Designing a nanobody against a DUF1801 domain-containing protein from a Chloroflexota bacterium

Target sequence: MAAEEISLAQHLKQIPAKVRPTFQAARATVRAAAPAAREIVCAGGPPRSKTYMWKIVRYAVGGANVAGIGVFPTYATLFFYRGRELDDGSGLLEGGGKEMRFIRLRTPADVERPAVKRLLRKGFQLGRPAKDR

Starting nanobody sequence: QVQLQESGGGLVQPGGSLRLSCAASGSIFKDFNMGWYRQDPGKGRELVALIYVSGSTNYAGSVKGRFTISRDNAKNTVYLEMSSLKPEDTAVYYCNAFAQMLPDVKLEFWGQGTQVTVSS

Co-folded model of the target and the binder:
Amino acid sequence: MAAEEISLAQHLKQIPAKVRPTFQAARATVRAAAPAAREIVCAGGPPRSKTYMWKIVRYAVGGANVAGIGVFPTYATLFFYRGRELDDGSGLLEGGGKEMRFIRLRTPADVERPAVKRLLRKGFQLGRPAKDR
Amino acid sequence: QVQLQESGGGLVQPGGSLRLSCAASGSIFKDFNMGWYRQDPGKGRELVALIYVSGSTNYAGSVKGRFTISRDNAKNTVYLEMSSLKPEDTAVYYCNAFAQMLPDVKLEFWGQGTQVTVSS
């Protein structure tokens, strides 16, 4: 099933309470790093797994998706569409897919780490149209 | 951080059986769907079997009825029980962990692979 765009308020109600503070911290940090990015709040269609509602927030610049925040029962993920191209030496980026990389965030303090903020800035710089750089 | 480690491959005669195991580290197991893929030299990886977080399974037509995938959440391990093995089952078998959140948003990990050779 295809994703359906929903309101932020609906998204927040569907996030597990133990992850909600971490999600809100991640959202605030992304918005500070990329205030011009379009925020797209989605209710994913049911996956083939029936355990989780796949709820994500995506961030686009110039019509291209750059990053997003995913929600699991006990942690959030900050993911980058072109994450393979991000190399900050921090060791925080995970994933073995072709391009996408992500960071697991378990607490608001995880979001505040300087390496996370640096990766966000680099990720949005990578995703910007060349003339805006 | 997350590592998928396959084991249980080897050489077996046609008609034989093998059990592959894939142990996951890094505290992701119960949140991710798991799968087995296989690859012949010079070809792409093909799906063999999937097991979702829900416990639901899916199999490639070529292995249905002969292979069984299962997961043990207490051991963070996924298994592939292979029986009635044929020479065409010869391949490197890879463990995969994935979460598909939207059509264009997939988080995944791959193991290093384990060789299965079915030969008389």

The site spans several target strands and their neighboring loops. It combines hydrophobic and aromatic side chains (I56, F72, Y75, F79, M100, F102), arginines (R48, R58, R104) and a glycine-rich stretch (G95 to G97). Residues are numbered sequentially along each chain, not by an antibody scheme. All structures and outcomes here are model predictions, not laboratory measurements.

1. What happens with D31W in CDR1 and K106V in CDR3? Result: Computed binding goes down sharply, and no reliable pose emerges. Binder D31 hydrogen-bonds to target Y52 and Y75 and rests against F72, while binder K106 only grazes target M100. Losing the aspartate's bonds is a plausible cause, though this round cannot separate the changes.

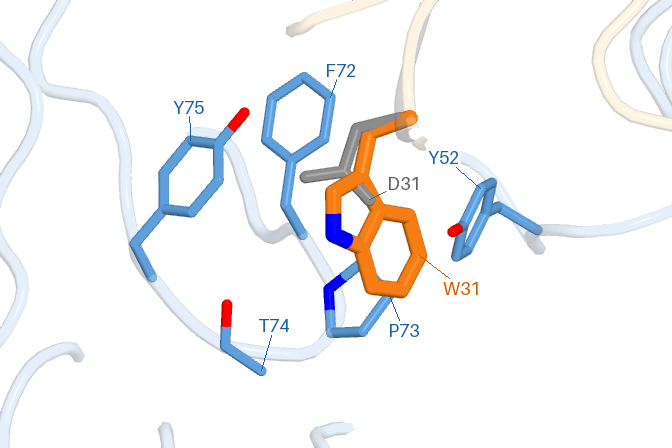
D31W overlaid on the earlier pose near target Y52, F72 and Y75, with the old side chain gray, the new one orange and target residues blue. Only one of the repeated predictions is pictured each time, with dashes for its possible hydrogen bonds; a bond that most other predictions lack is treated as absent in the text.

2. How does D31M fare alone? Result: It scores far below the starting design, again without a dependable pose. Methionine could cover target F72 but cannot replace a carboxylate as a partner for the tyrosine hydroxyls, which suggests this position needs its polar group.

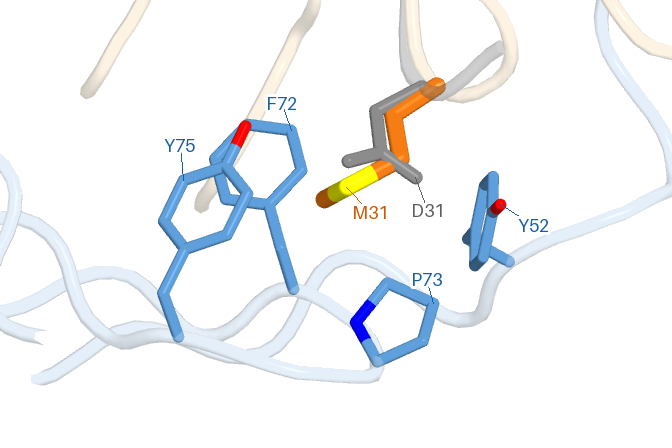
D31M overlaid on the earlier pose beside target Y52, F72 and Y75.

3. What does D104Q in CDR3 do? Result: The variant is greatly inferior by the score and cannot be placed with confidence. Binder D104 forms a salt bridge with target R58. Glutamine is polar but neutral and longer, so the charge, the short reach or both appear to matter.

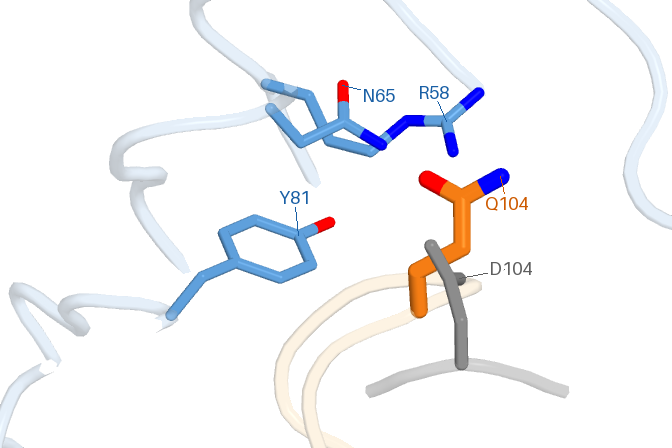
D104Q overlaid on the earlier pose near target R58, N65 and Y81.

4. What comes of G26R and F32V, both in CDR1? Result: The pair underperforms badly in silico, leaving the pose uncertain. Binder G26 makes a backbone hydrogen bond to target R104, and binder F32 lies against target F72. The new arginine may repel R104, while valine offers F72 less surface; either could be responsible.

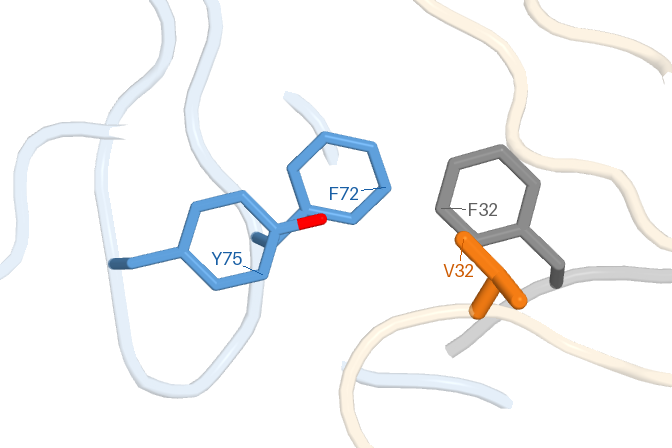
F32V with target F72 and Y75.

5. How do M101F and L102S in CDR3 compare? Result: Computed binding falls steeply, with no trustworthy pose. Binder M101 nestles against target I56 and F79, and binder L102 covers target A3, C42, I56 and R58. A rigid ring may not fit where flexible methionine does, and serine gives up most of leucine's surface. Neither is tested alone.

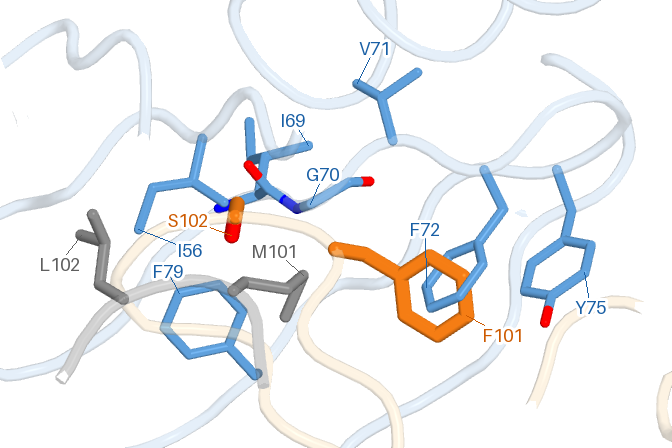
M101F and L102S overlaid on the earlier pose near target I56, F72 and F79.

6. What follows from Y52H in CDR2 and A99G in CDR3? Result: This variant scores well below the best design so far, by a wide margin, and its pose is unresolved. Binder Y52 hydrogen-bonds to target R48 and leans on R48 and S49; binder A99 touches target F72. Histidine's shorter reach or glycine's missing methyl and added flexibility might explain the loss.

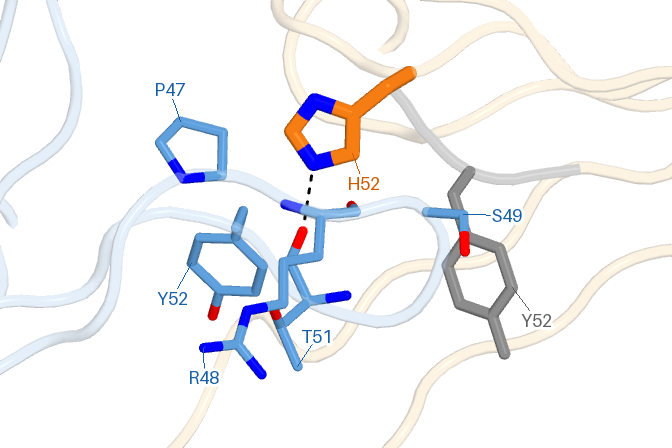
Y52H near target R48, S49 and T51.

7. What about L102D and E108D in CDR3? Result: Computed binding is essentially level, so neither is kept. Binder D102 retains target I56 and forms a salt bridge with R58, but leaves A3 and C42. Binder D108 preserves the backbone pairing with target G96 and adds hydrogen bonds to the G96 and G97 backbone. Elsewhere, binder S27 gains a bond to target R106 while binder G26 loses its bond to target R104. Gains and losses may cancel.

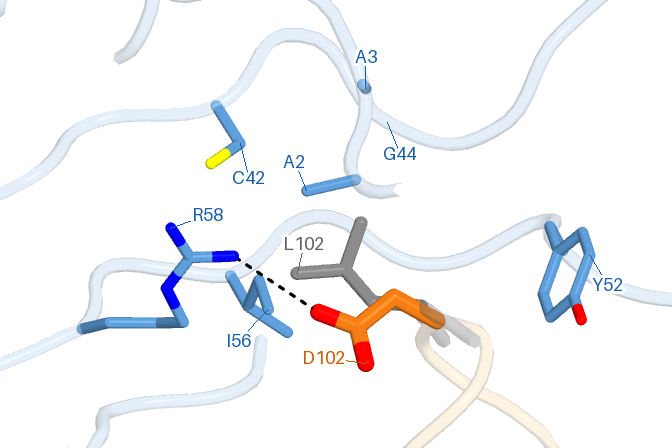
L102D near target A3, C42, I56 and R58.

8. What happens with S54W in CDR2 and L107W in CDR3? Result: The design is far inferior by the score, and it docks differently. Binder S54 only brushes target K50, whereas binder W54 meets a patch including target P46, W54, F72 and P73. Binder L107 sits among target F72, T77, M100 and F102, but W107 merely skims E94 and R104. The new CDR2 contacts apparently do not compensate for abandoning the original fit.

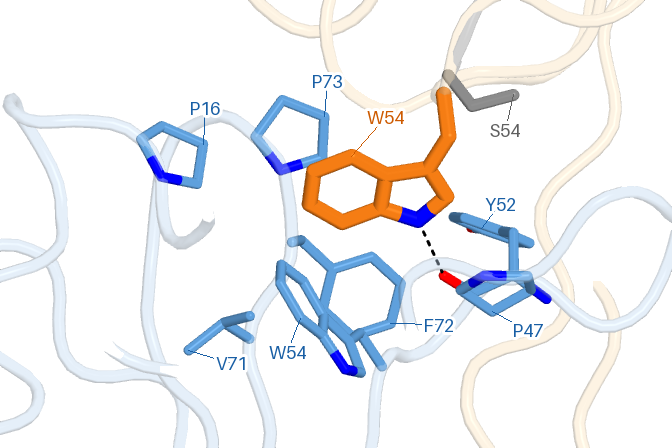
S54W near target P47, W54, F72 and P73, with the old binder overlaid on the new pose.

9. How does L107P fare by itself? Result: It underperforms heavily in silico and yields no convincing pose. Proline lacks leucine's reach toward target F72, M100 and F102 and constrains the backbone, so it probably disturbs both the hydrophobic fit and the shape of CDR3.

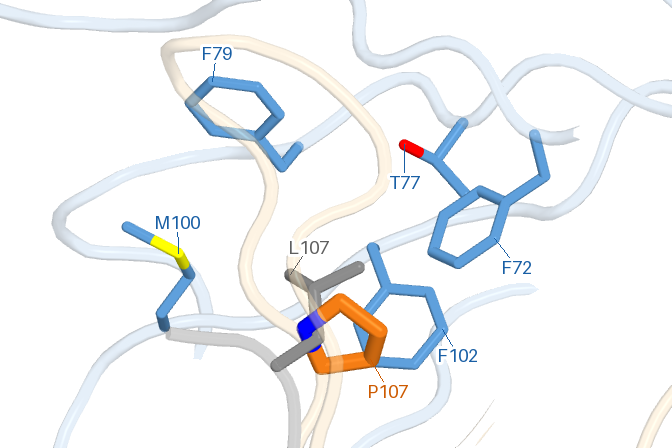
L107P overlaid on the earlier pose among target F72, T77, F79, M100 and F102.

10. What do S27W in CDR1 and L102M in CDR3 bring? Result: Computed binding goes up, and both are carried forward. Binder S27 hardly reaches target R104 and R106, but W27 lies against Y75, F102 and R104, a natural setting for a broad aromatic ring. Binder M102 keeps target A3, C42 and I56 while releasing R58. The bond from binder G26 to target R104 disappears, as does binder V105's contact with target I56. The added aromatic surface is a plausible benefit, but is not isolated.

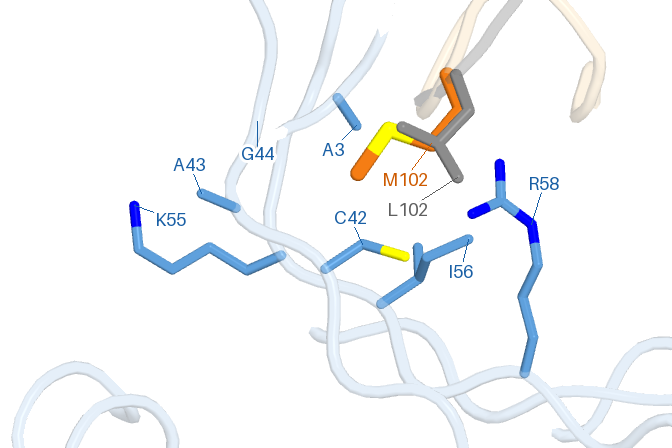
L102M near target A3, C42, I56 and R58.

11. What does K106R in CDR3 do? Result: It outperforms the best design so far in silico and is kept. Lysine and arginine alike only graze target M100, so the contacts do not explain the gain.

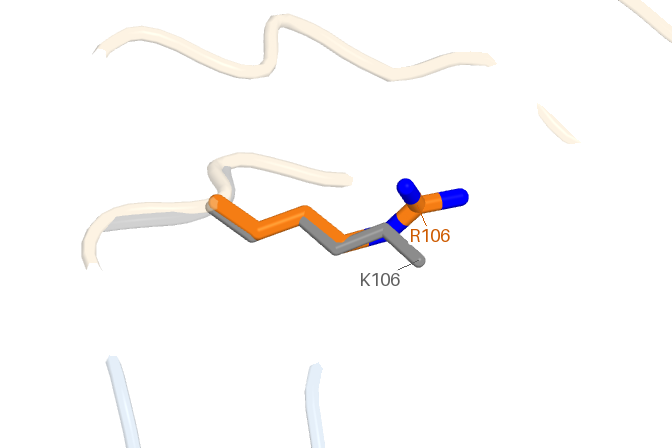
K106R, with no target residue close enough to draw.

12. How do R106D and L107I in CDR3 compare? Result: Together they score far below the best design so far, with no reliable pose. The first reverses a charge at the interface's edge. The second moves leucine's branch nearer the backbone, which may spoil its fit against target F72, T77, M100 and F102. Their effects cannot be separated.

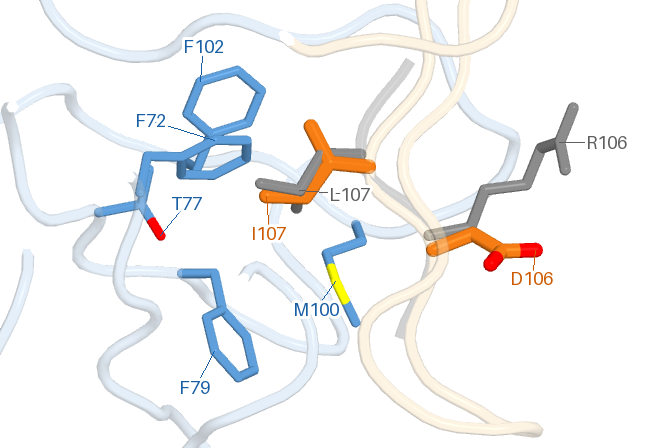
L107I and R106D, with target F72, T77, F79, M100 and F102.

13. What comes of N33D in CDR1 and N58K in CDR2? Result: The variant is superior by the score, and both changes stay. Binder N33 lightly touches target K50 and T51, while D33 has no lasting contact, nor does binder position 58 before or after. Binder Q100 gains a backbone hydrogen bond to target W54, and binder S56 leaves target K50. Any benefit seems indirect.

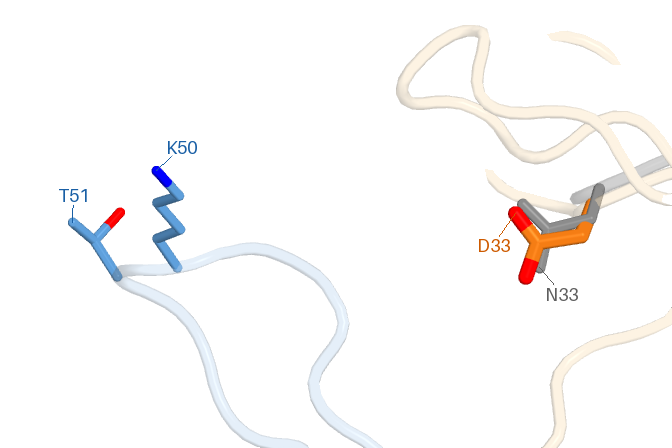
N33D near target K50 and T51.

14. What about P103A and R106S in CDR3? Result: Computed binding goes down, so both are dropped. Binder P103 skims target M1, G45 and P46, which alanine no longer steadily touches; serine, like arginine, grazes target M100. Binder D104 gains a hydrogen bond to target Y81, but binder L107 loses target F79. A looser loop or the loss of arginine could be the cause.

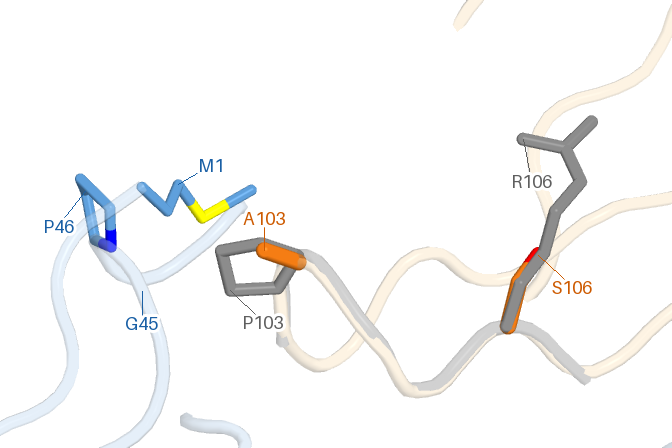
P103A and R106S, with target M1, G45 and P46.

15. What follows from F32Y in CDR1 and F109I in CDR3? Result: The pair underperforms in silico and is not kept. Binder Y32 still meets target F72. Binder F109 spans target E94, G95 and F102, whereas I109 retains only F102. Reduced coverage may explain the decline, though the added hydroxyl could contribute.

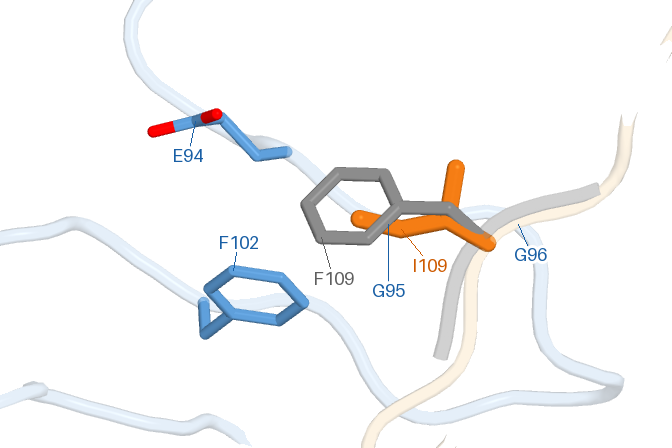
F109I beside target E94, G95, G96 and F102.

The best design overall comes from round 13 and carries S27W, N33D, N58K, L102M and K106R. It scores far above the start, with a confidently predicted interface.

Final sequence: QVQLQESGGGLVQPGGSLRLSCAASGWIFKDFDMGWYRQDPGKGRELVALIYVSGSTKYAGSVKGRFTISRDNAKNTVYLEMSSLKPEDTAVYYCNAFAQMMPDVRLEFWGQGTQVTVSS

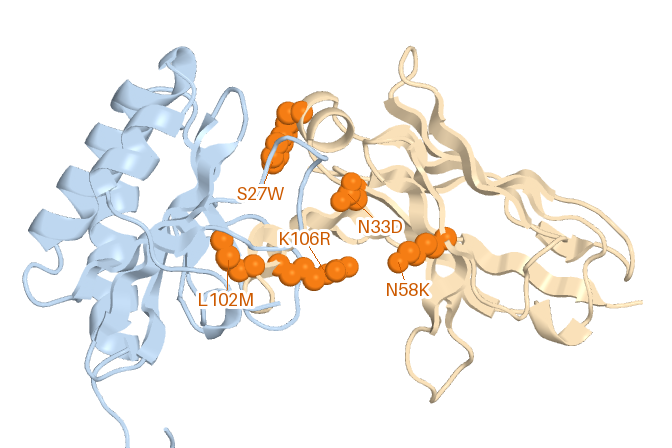
The final complex, with the target pale blue, the binder pale orange and side chains that differ from the start as orange spheres.

What does this target want from a binder? The predictions favor a largely hydrophobic CDR3: M101 and M102 around target W54 and I56, V105 against target F79, Y81 and M100, and L107 between target F72 and F102. They favor aromatic rings alongside it, with binder W27 on target Y75, F102 and R104, binder F32 on target F72, and binder F109 over target E94, G95 and F102, although these are only changed in pairs.

Single changes support keeping binder D31 for target Y75, binder D104 for target R58, and leucine at binder position 107. They also favor arginine over lysine at binder position 106, despite its slight contact. Binder E108 pairs its backbone with target G96. The predictions argue against neutralizing either of those aspartates, putting proline at 107, or assuming that extra contacts alone make a better design.